# Refining a Minibinder Against Holo-[Acyl-Carrier-Protein] Synthase

The surface this binder covers is mostly helical, bordered by a short stretch of strand and a loop. It offers a hydrophobic patch rich in phenylalanine, with arginines along much of its rim and acidic and aromatic side chains toward one end. It belongs to holo-[acyl-carrier-protein] synthase from unclassified Acidobacteriota, and the design facing it is a 66-residue minibinder.

Target sequence: MIPGVDIVSVMRIEKALSRFGEQFVSRILTPEEQSLYRNRKDSIQFLAGRFAAKEAIYKAAGIPNLTWQRVNVLPEGGKPVVRIDGHLRQNIQISISHEKEYAIALAICTISEKPEPDKSRREIL

Starting binder: MSREARELIEIIARVLKRDFKAELGDRPPSDEEILEEARDYLEPLIEEFGEEDAEAIREFLLEEIQ

Predicted structure:
């Protein structure tokens, strides 16, 4: 079990959005996440939460060259679900919390387990 | 250079650095590649914080990404 955590100031994200505009959003959020972003009253907190979440995922997953756009964090069944390159990553669980001043995210990456354990092409960490 | 400018540069540097790593792999971006990719982020900073800080802003961004 490998943890990753990140905390970000909502105010710093708001200032970045104000200064850099929508290109800042489109670099961090996938198109699907942008749809949710635009429809929220708490859009700045949403953006800050996803920023922290993707940073936490990067720290926990150990996947080299993991870009912002390769990671999708969308609600399914009331919980955030992680997809990387369009593939569901059930071995990556994430929790996002925010309030007025900060957003924090915790990612837990567990070793993927299968009914049949022989995985000669990939190592389980 | 002000603390606010540093904080904004730090955020955008974190954003751009991950994309450069994905595009270039183990090859670090050149200064020119960084400044070209960052142009639309740097222009608003330089307009707000002043041309007298423009070189410090560019240099700090390069340090954060490199």
């Amino acid at each position: 079990m490998i943890p990753g955590v990140d905390i970000v100031s909502v105010m710093r994200i708001e200032k970045a959005l104000s200064r850099f505009g929508e290109q800042f959003v489109s670099r961090i959020l996938t198109p699907e996440e942008q749809s949710l972003y635009r429809n929220r009253k708490d859009s700045i907190q949403f953006l800050a939460g996803r920023f922290a979440a993707k940073e936490a995922i990067y720290k926990a997953a150990g996947i080299p060259n993991l870009t912002w756009q390769r990671v999708n964090v969308l609600p399914e069944g009331g919980k955030p679900v992680v997809r990387i390159d369009g593939h569901l990553r059930q071995n990556i669980q994430i929790s996002i919390s925010h309030e007025k001043e900060y957003a924090i995210a915790l990612a837990i990456c567990t070793i993927s387990e299968k009914p049949e354990p022989d995985k000669s092409r990939r190592e389980i960490l | 250079m002000s603390r606010e400018a540093r904080e904004l540069i730090e955020i955008i540097a974190r954003v751009l650095k991950r994309d450069f790593k994905a595009e270039l792999g183990d090859r670090p971006p050149s200064d020119e590649e960084i400044l070209e990719e960052a142009r639309d982020y740097l222009e608003p900073l330089i307009e707000e914080f002043g041309e007298e800080d423009a070189e410090a802003i560019r240099e700090f961004l390069l340090e954060e990404i490199q």

Nothing here rests on measurement; every structure and every outcome is computed.

The binder's first helix lays Leu8, Ile11, Ile12 and Val15 along the hydrophobic patch, while its Arg14 and Arg18 reach the acidic residues. The second helix adds Tyr41 and Leu45 against target Phe20. At the rim, binder Asp19 and Glu37 pair with target Arg27, and binder Glu4 and Glu48 with target Arg19. Each step applies substitutions to the current lead, the best design so far, and is judged against it.

## Step 1: A5E/L8T/L16A

A5E/L8T/L16A leaves the binder's predicted hold on the target far looser than that of the starting design, which remains the lead. Binder Leu8 lies against target Lys15, Ala16, Arg19 and Phe20, whereas the smaller, polar threonine keeps only Arg19. Alanine at binder position 16 no longer reaches target Arg27, and the salt bridges from binder Asp19 and Glu37 to that arginine also disappear. Position 5 has no lasting contact in either form. Two regions weaken together, so the blame cannot be assigned.

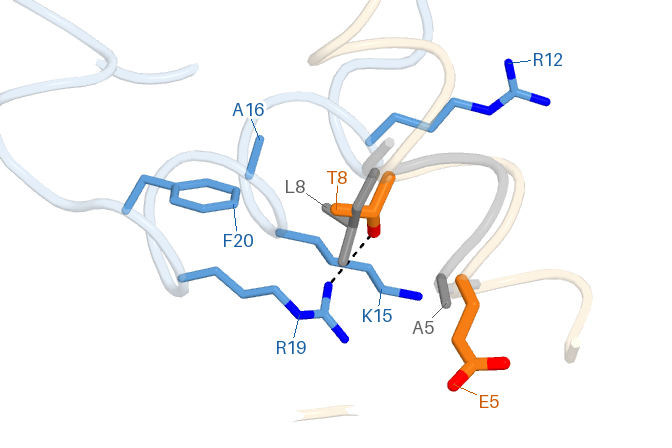
L8T and A5E with target Arg12, Lys15, Ala16, Arg19 and Phe20, showing old side chains in gray, new ones in orange and target residues in blue. The close-ups each come from a single predicted structure, whose polar contacts are dashed; some don't hold up in repeat predictions, and the text doesn't count them.

## Step 2: A5E/L8T/D19Y

Applied to this binder, A5E/L8T/D19Y is predicted to be highly detrimental to binding, and it is dropped. Binder Thr8 hydrogen-bonds to target Arg19 and touches Phe20, but gives up Lys15 and Ala16. Further along the first helix, tyrosine replaces the salt bridge between binder Asp19 and target Arg27 with a glancing contact. The new hydrogen bond seems a poor exchange for lost nonpolar contact and a charge pair.

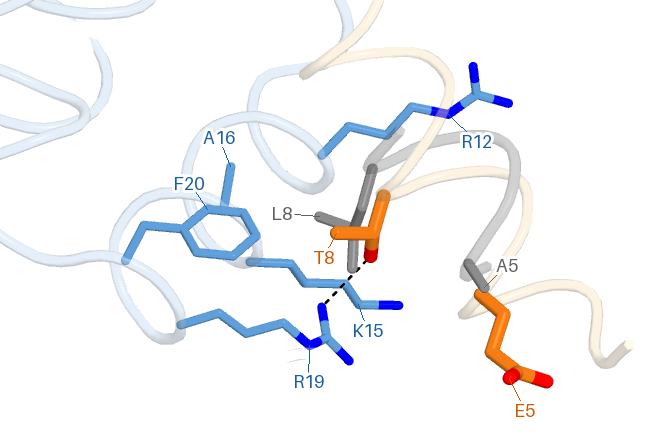
L8T and A5E, shown with target Arg12, Lys15, Ala16, Arg19 and Phe20.

## Step 3: I12V

Per the model, I12V probably does little to affinity, and the lead keeps its isoleucine. Valine, one carbon smaller, still meets target Phe20 from the first helix but falls short of Phe24. That contact appears dispensable, perhaps because binder Ile11 also covers target Phe24.

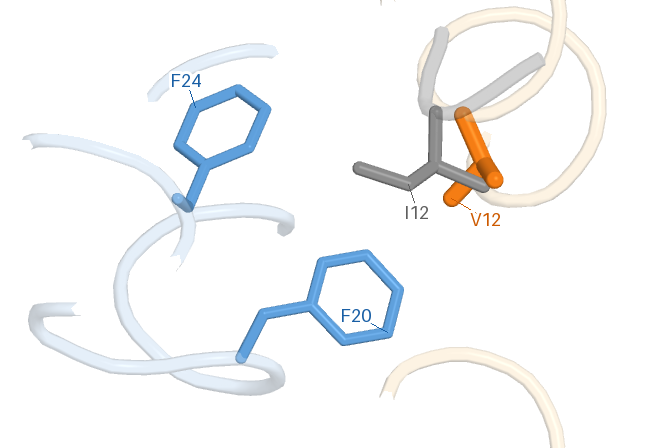
I12V with target Phe20 and Phe24.

## Step 4: L45D

L45D leaves the modelled grip much looser than the current lead's and is not kept. Leu45, on the binder's second helix, rests against target Phe20, while aspartate finds no stable partner. The losses spread to the first helix, including the salt bridge from binder Glu4 to target Arg19. A short, charged side chain prefers water and is presumably ill suited to the edge of a hydrophobic patch.

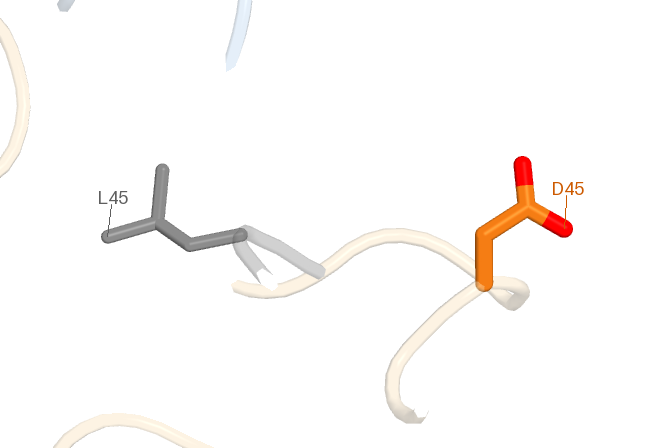
L45D, with the old binder laid onto the new pose and no target residue near enough to draw.

## Step 5: R18F/E37F/E48D

In this binder, R18F/E37F/E48D is predicted to harm binding, so the lead stands. Binder Phe18 lies against target Glu55, Tyr58, Thr67 and Trp68, but cannot form arginine's salt bridge to Glu55. Binder Phe37 likewise loses the bridge to target Arg27, while Asp48 preserves the one to target Arg19. The missing charge pairs are a plausible cause, although binder Leu8 and Ile12 also lose some hydrophobic contact.

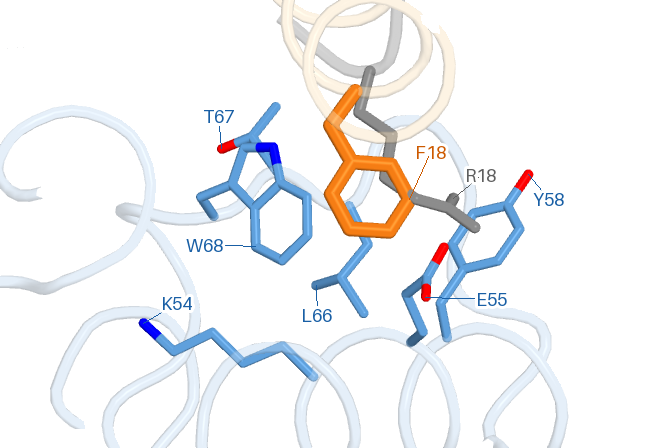
R18F among target Lys54, Glu55, Tyr58, Leu66, Thr67 and Trp68.

## Step 6: I11M

Per the model, I11M probably boosts affinity, and this variant becomes the current lead. Ile11, on the binder's first helix, contacts target Arg12 and Phe24. Methionine keeps both and extends to target Ile13 and Phe51. Its longer, unbranched and flexible side chain likely fills hydrophobic space that isoleucine cannot reach. Because the substitution comes alone, the gain can be credited to it.

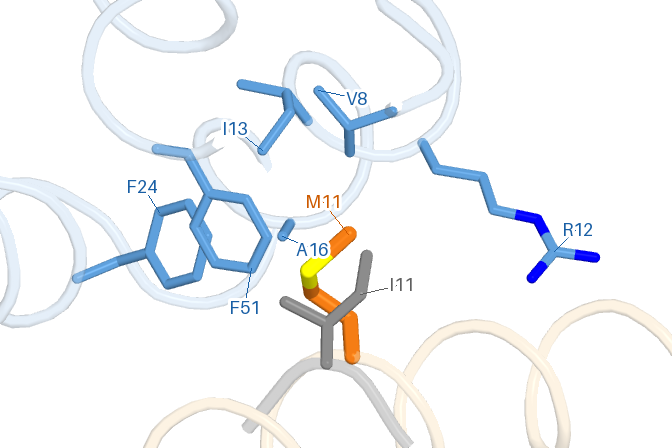
I11M with target Val8, Arg12, Ile13, Ala16, Phe24 and Phe51.

## Step 7: A5E

A5E leaves the predicted hold about as it was, and the lead still carries only I11M. Neither alanine nor glutamate at this first-helix position engages the target in a sustained way. This suggests that the losses in steps 1 and 2 come from the accompanying substitutions.

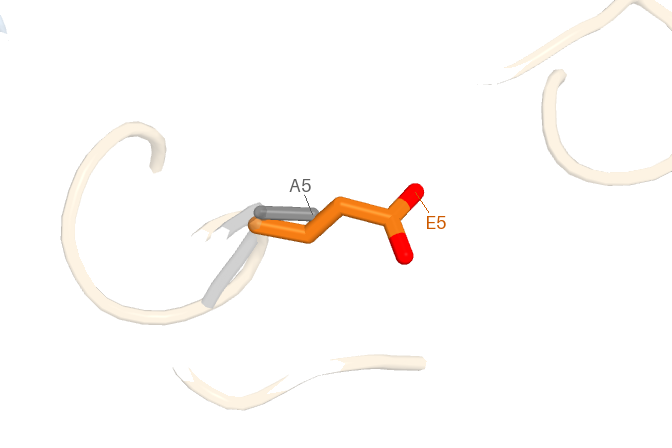
A5E, with no target residue close enough to be drawn.

## Step 8: E7N/L16I/R18A

Applied to the current lead, E7N/L16I/R18A is expected to damage binding severely and is discarded. Binder Glu7, which in this lead pairs with target Lys15, gives way to an asparagine that hydrogen-bonds to target Arg12. Binder Ile16 only grazes target Arg27. Alanine at position 18 retains contact with target Trp68 but loses Tyr58 and the Glu55 salt bridge. Emptying that site is a likely cost, though it is not tested separately.

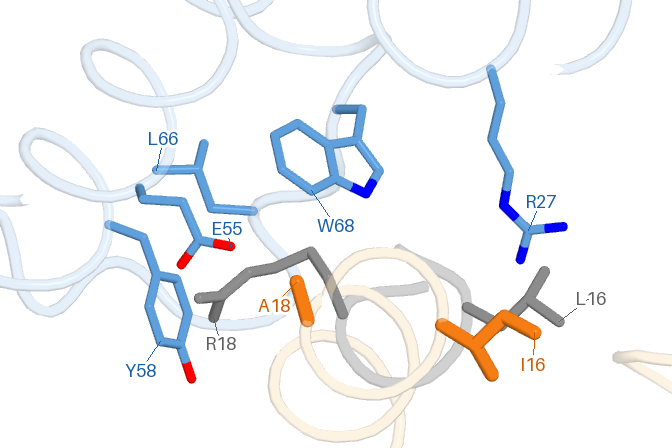
R18A and L16I with target Arg27, Glu55, Tyr58, Leu66 and Trp68.

## Step 9: I9A/I12L/D19Y

According to the model, I9A/I12L/D19Y probably lowers affinity sharply, leaving the lead unchanged. Binder position 9 has no persistent target contact before or after, and Leu12 meets target Phe20 as isoleucine does. The clearest change is again at binder position 19, where tyrosine forfeits the salt bridge to target Arg27. Binder Leu16 loses that arginine too. The contacts therefore point to D19Y without excluding the other two.

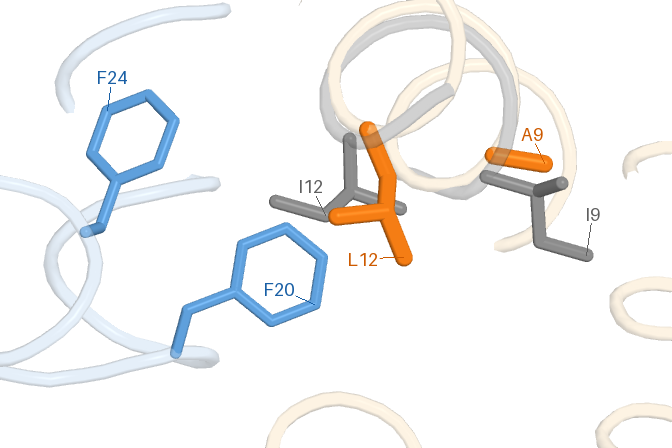
I12L and I9A with target Phe20 and Phe24.

## Step 10: L8T

L8T by itself leaves the computed hold far looser, so leucine stays. As in step 2, binder Thr8 hydrogen-bonds to target Arg19 and touches Phe20 while losing Lys15 and Ala16. Leucine probably suits the site because it covers the aromatic ring, the alanine and the nonpolar stems of the basic residues together. A site flanked by charges can still favor a hydrophobic partner.

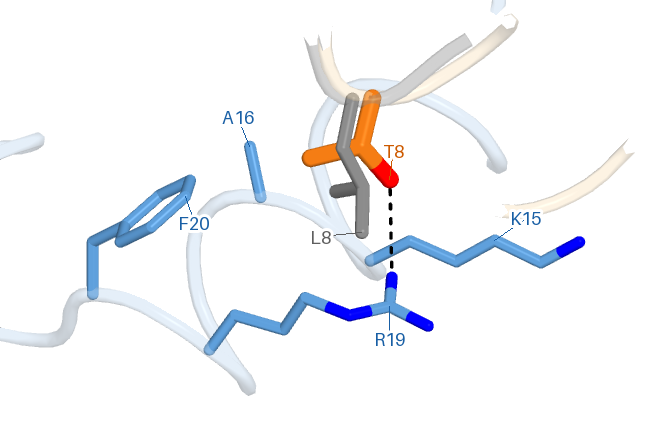
L8T with target Lys15, Ala16, Arg19 and Phe20.

## Step 11: V15Y

For this binder, V15Y is predicted to be strongly detrimental and is rejected. Binder Val15 sits among target Arg27, Ile28, Phe51 and Trp68, with a backbone hydrogen bond to the tryptophan. The tyrosine variant cannot be placed reliably on the target, so its contacts offer no explanation. A reasonable guess is that the large ring does not fit a space that suits valine.

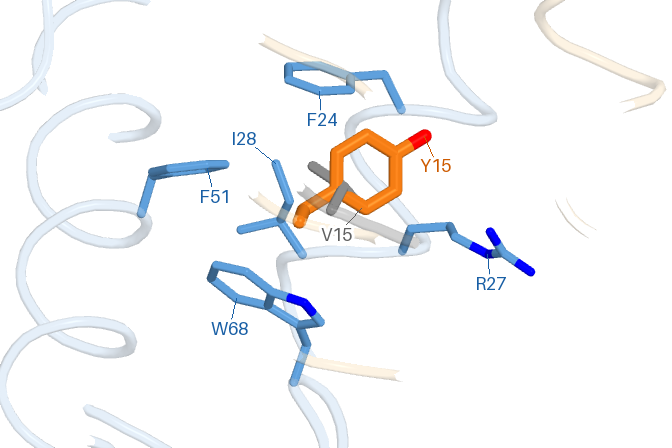
V15Y with target Phe24, Arg27, Ile28, Phe51 and Trp68.

## Step 12: L8W/K21R/E48K

Per the model, L8W/K21R/E48K probably reduces affinity greatly, and none of it is carried forward. Binder Trp8 touches target Arg19 and Phe20 but, despite its bulk, misses Lys15 and Ala16. Binder position 21 stays marginal, near target Tyr58. On the second helix, Lys48 replaces a salt bridge with a positive charge beside target Arg19. Both poor fit and repulsion may contribute.

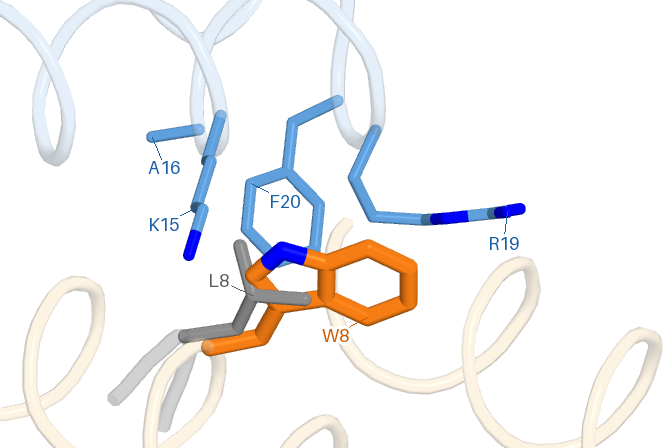
L8W with target Lys15, Ala16, Arg19 and Phe20.

## Step 13: E37H

E37H leaves the predicted grip much weaker, and the lead retains glutamate. Binder Glu37 reaches from the second helix to form a salt bridge with target Arg27. Histidine, mostly uncharged at neutral pH, makes no lasting contact, and binder Leu16 also parts from the arginine. This lone substitution suggests that a negative charge here helps secure Arg27.

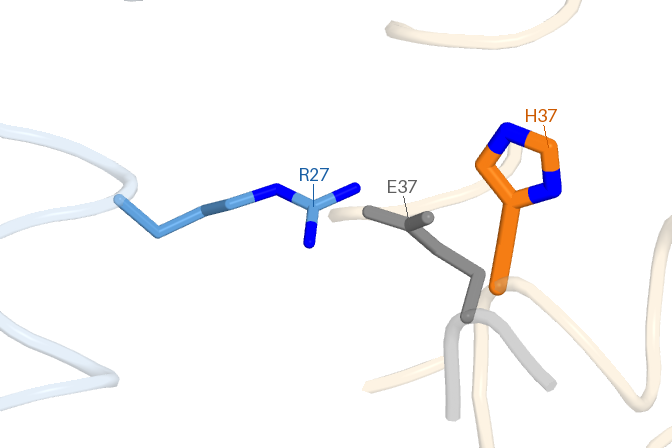
E37H with target Arg27.

## Step 14: A5E/I12L/R18H

Applied to the current lead, A5E/I12L/R18H is predicted to benefit binding, and all three substitutions join I11M in a new lead. Binder His18 trades the salt bridge to target Glu55 for a hydrogen bond, keeps Tyr58 and Trp68, adds Thr67 and hydrogen-bonds to the backbone of Leu66. Binder Glu5 stays off the interface, and Leu12 still meets target Phe20. Nearby contacts rearrange: binder Met11 gains target Ala16, binder Val15 exchanges packing against Trp68 for Phe24, and binder Leu16 slips from Arg27.

Histidine may suit position 18 because it combines a ring with the hydrogen bonding that phenylalanine and alanine side chains lack. R18H is not tested alone, however, so the gain belongs to the combination.

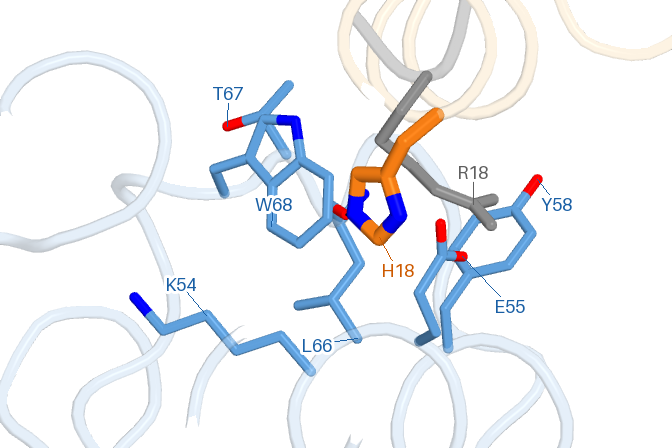
R18H among target Lys54, Glu55, Tyr58, Leu66, Thr67 and Trp68.

## Step 15: D19Y

In the model, D19Y probably lowers affinity, so aspartate remains. In the current lead, binder Asp19 pairs with target Arg27, touches Thr67 and Trp68, and hydrogen-bonds to the Trp68 backbone. Tyrosine merely brushes Arg27. Binder His18 gains a hydrogen bond to target Trp68 but loses the one to Glu55. A compact carboxylate seems able to link the arginine and the region around Trp68 in a way a bulky, neutral ring cannot.

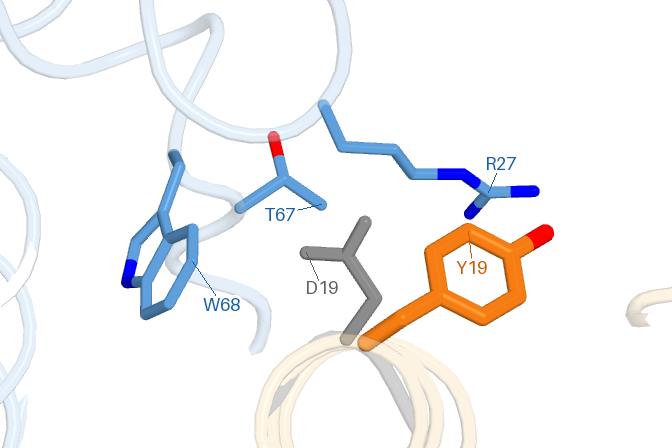
D19Y with target Arg27, Thr67 and Trp68.

## Step 16: R14S/L16F/E37V

R14S/L16F/E37V leaves the modelled hold far looser and is set aside. Binder Arg14 forms a salt bridge with target Asp6, hydrogen-bonds to the Ile7 backbone and lies against Phe51; the short serine makes only faint contacts. Binder Phe16 does reach target Arg27, but Val37 loses the salt bridge to it, and the whole binder shifts. The added aromatic contact apparently cannot offset the lost polar anchors.

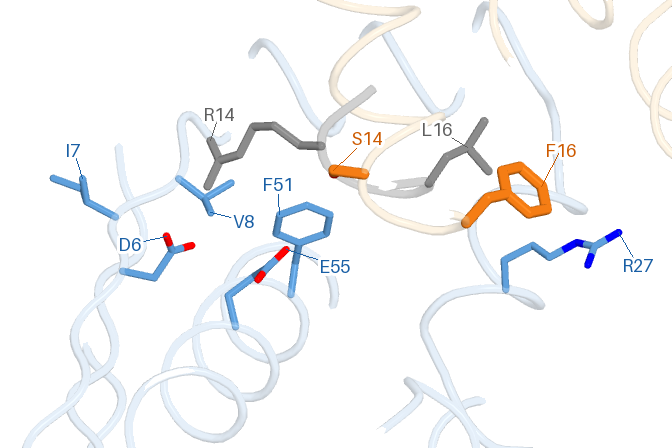
R14S and L16F with target Asp6, Ile7, Val8, Arg27, Phe51 and Glu55.

## Step 17: L8T/I9A/D19Y

In this background, L8T/I9A/D19Y is predicted to be very detrimental, and the lead is unchanged. Binder Thr8 here retains all of leucine's neighbors, and position 9 remains out of contact. Binder Tyr19 loses aspartate's interactions, while His18 separates from target Glu55. L8T and D19Y are each unfavorable alone, so both may contribute; threonine can touch the same residues while burying less nonpolar surface.

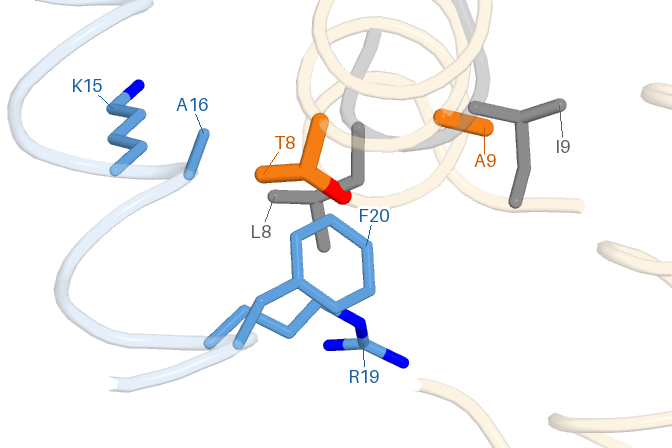
L8T and I9A with target Lys15, Ala16, Arg19 and Phe20.

## The resulting design

The best design overall is the lead from step 14. It carries A5E/I11M/I12L/R18H and is predicted to bind far better than the starting binder, with a confidently modelled interface.

Final binder: MSREERELIEMLARVLKHDFKAELGDRPPSDEEILEEARDYLEPLIEEFGEEDAEAIREFLLEEIQ

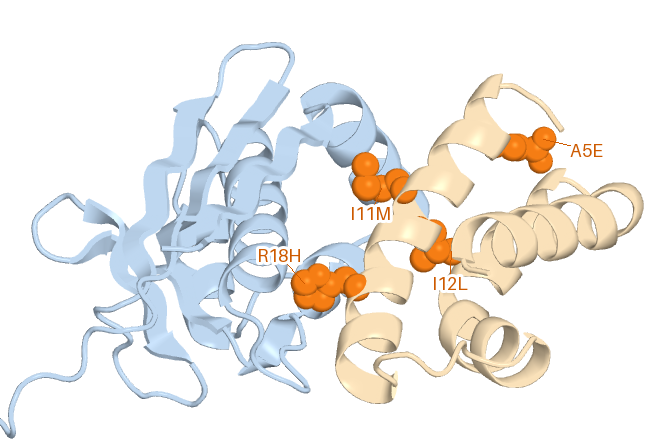
The whole final complex, with the target in pale blue, the binder in pale orange and side chains that differ from the start as orange spheres.

## What this target wants from a binder

The predictions favor a first helix with well-fitted hydrophobic side chains: leucine at position 8 over target Ala16 and Phe20, methionine at 11 reaching Ile13 and Phe51, and a compact valine at 15. Position 12 appears to accept several aliphatic residues, and position 5 takes alanine or glutamate. On the second helix, leucine at 45 is strongly preferred to aspartate.

Around that core, they favor complementary polar groups. Acidic residues at binder positions 19 and 37 pair with target Arg27, and single substitutions support both. Evidence from combinations also favors arginine at 14 facing target Asp6, an acid at 48 facing Arg19, and a residue at 18 that both bonds to Glu55 and lies against Tyr58 and Trp68, as histidine does in the best design.

The changes to avoid, by these predictions, are polar residues at positions 8 and 45, a bulky ring at 15, removal of either acid facing target Arg27, and probably a positive charge beside target Arg19.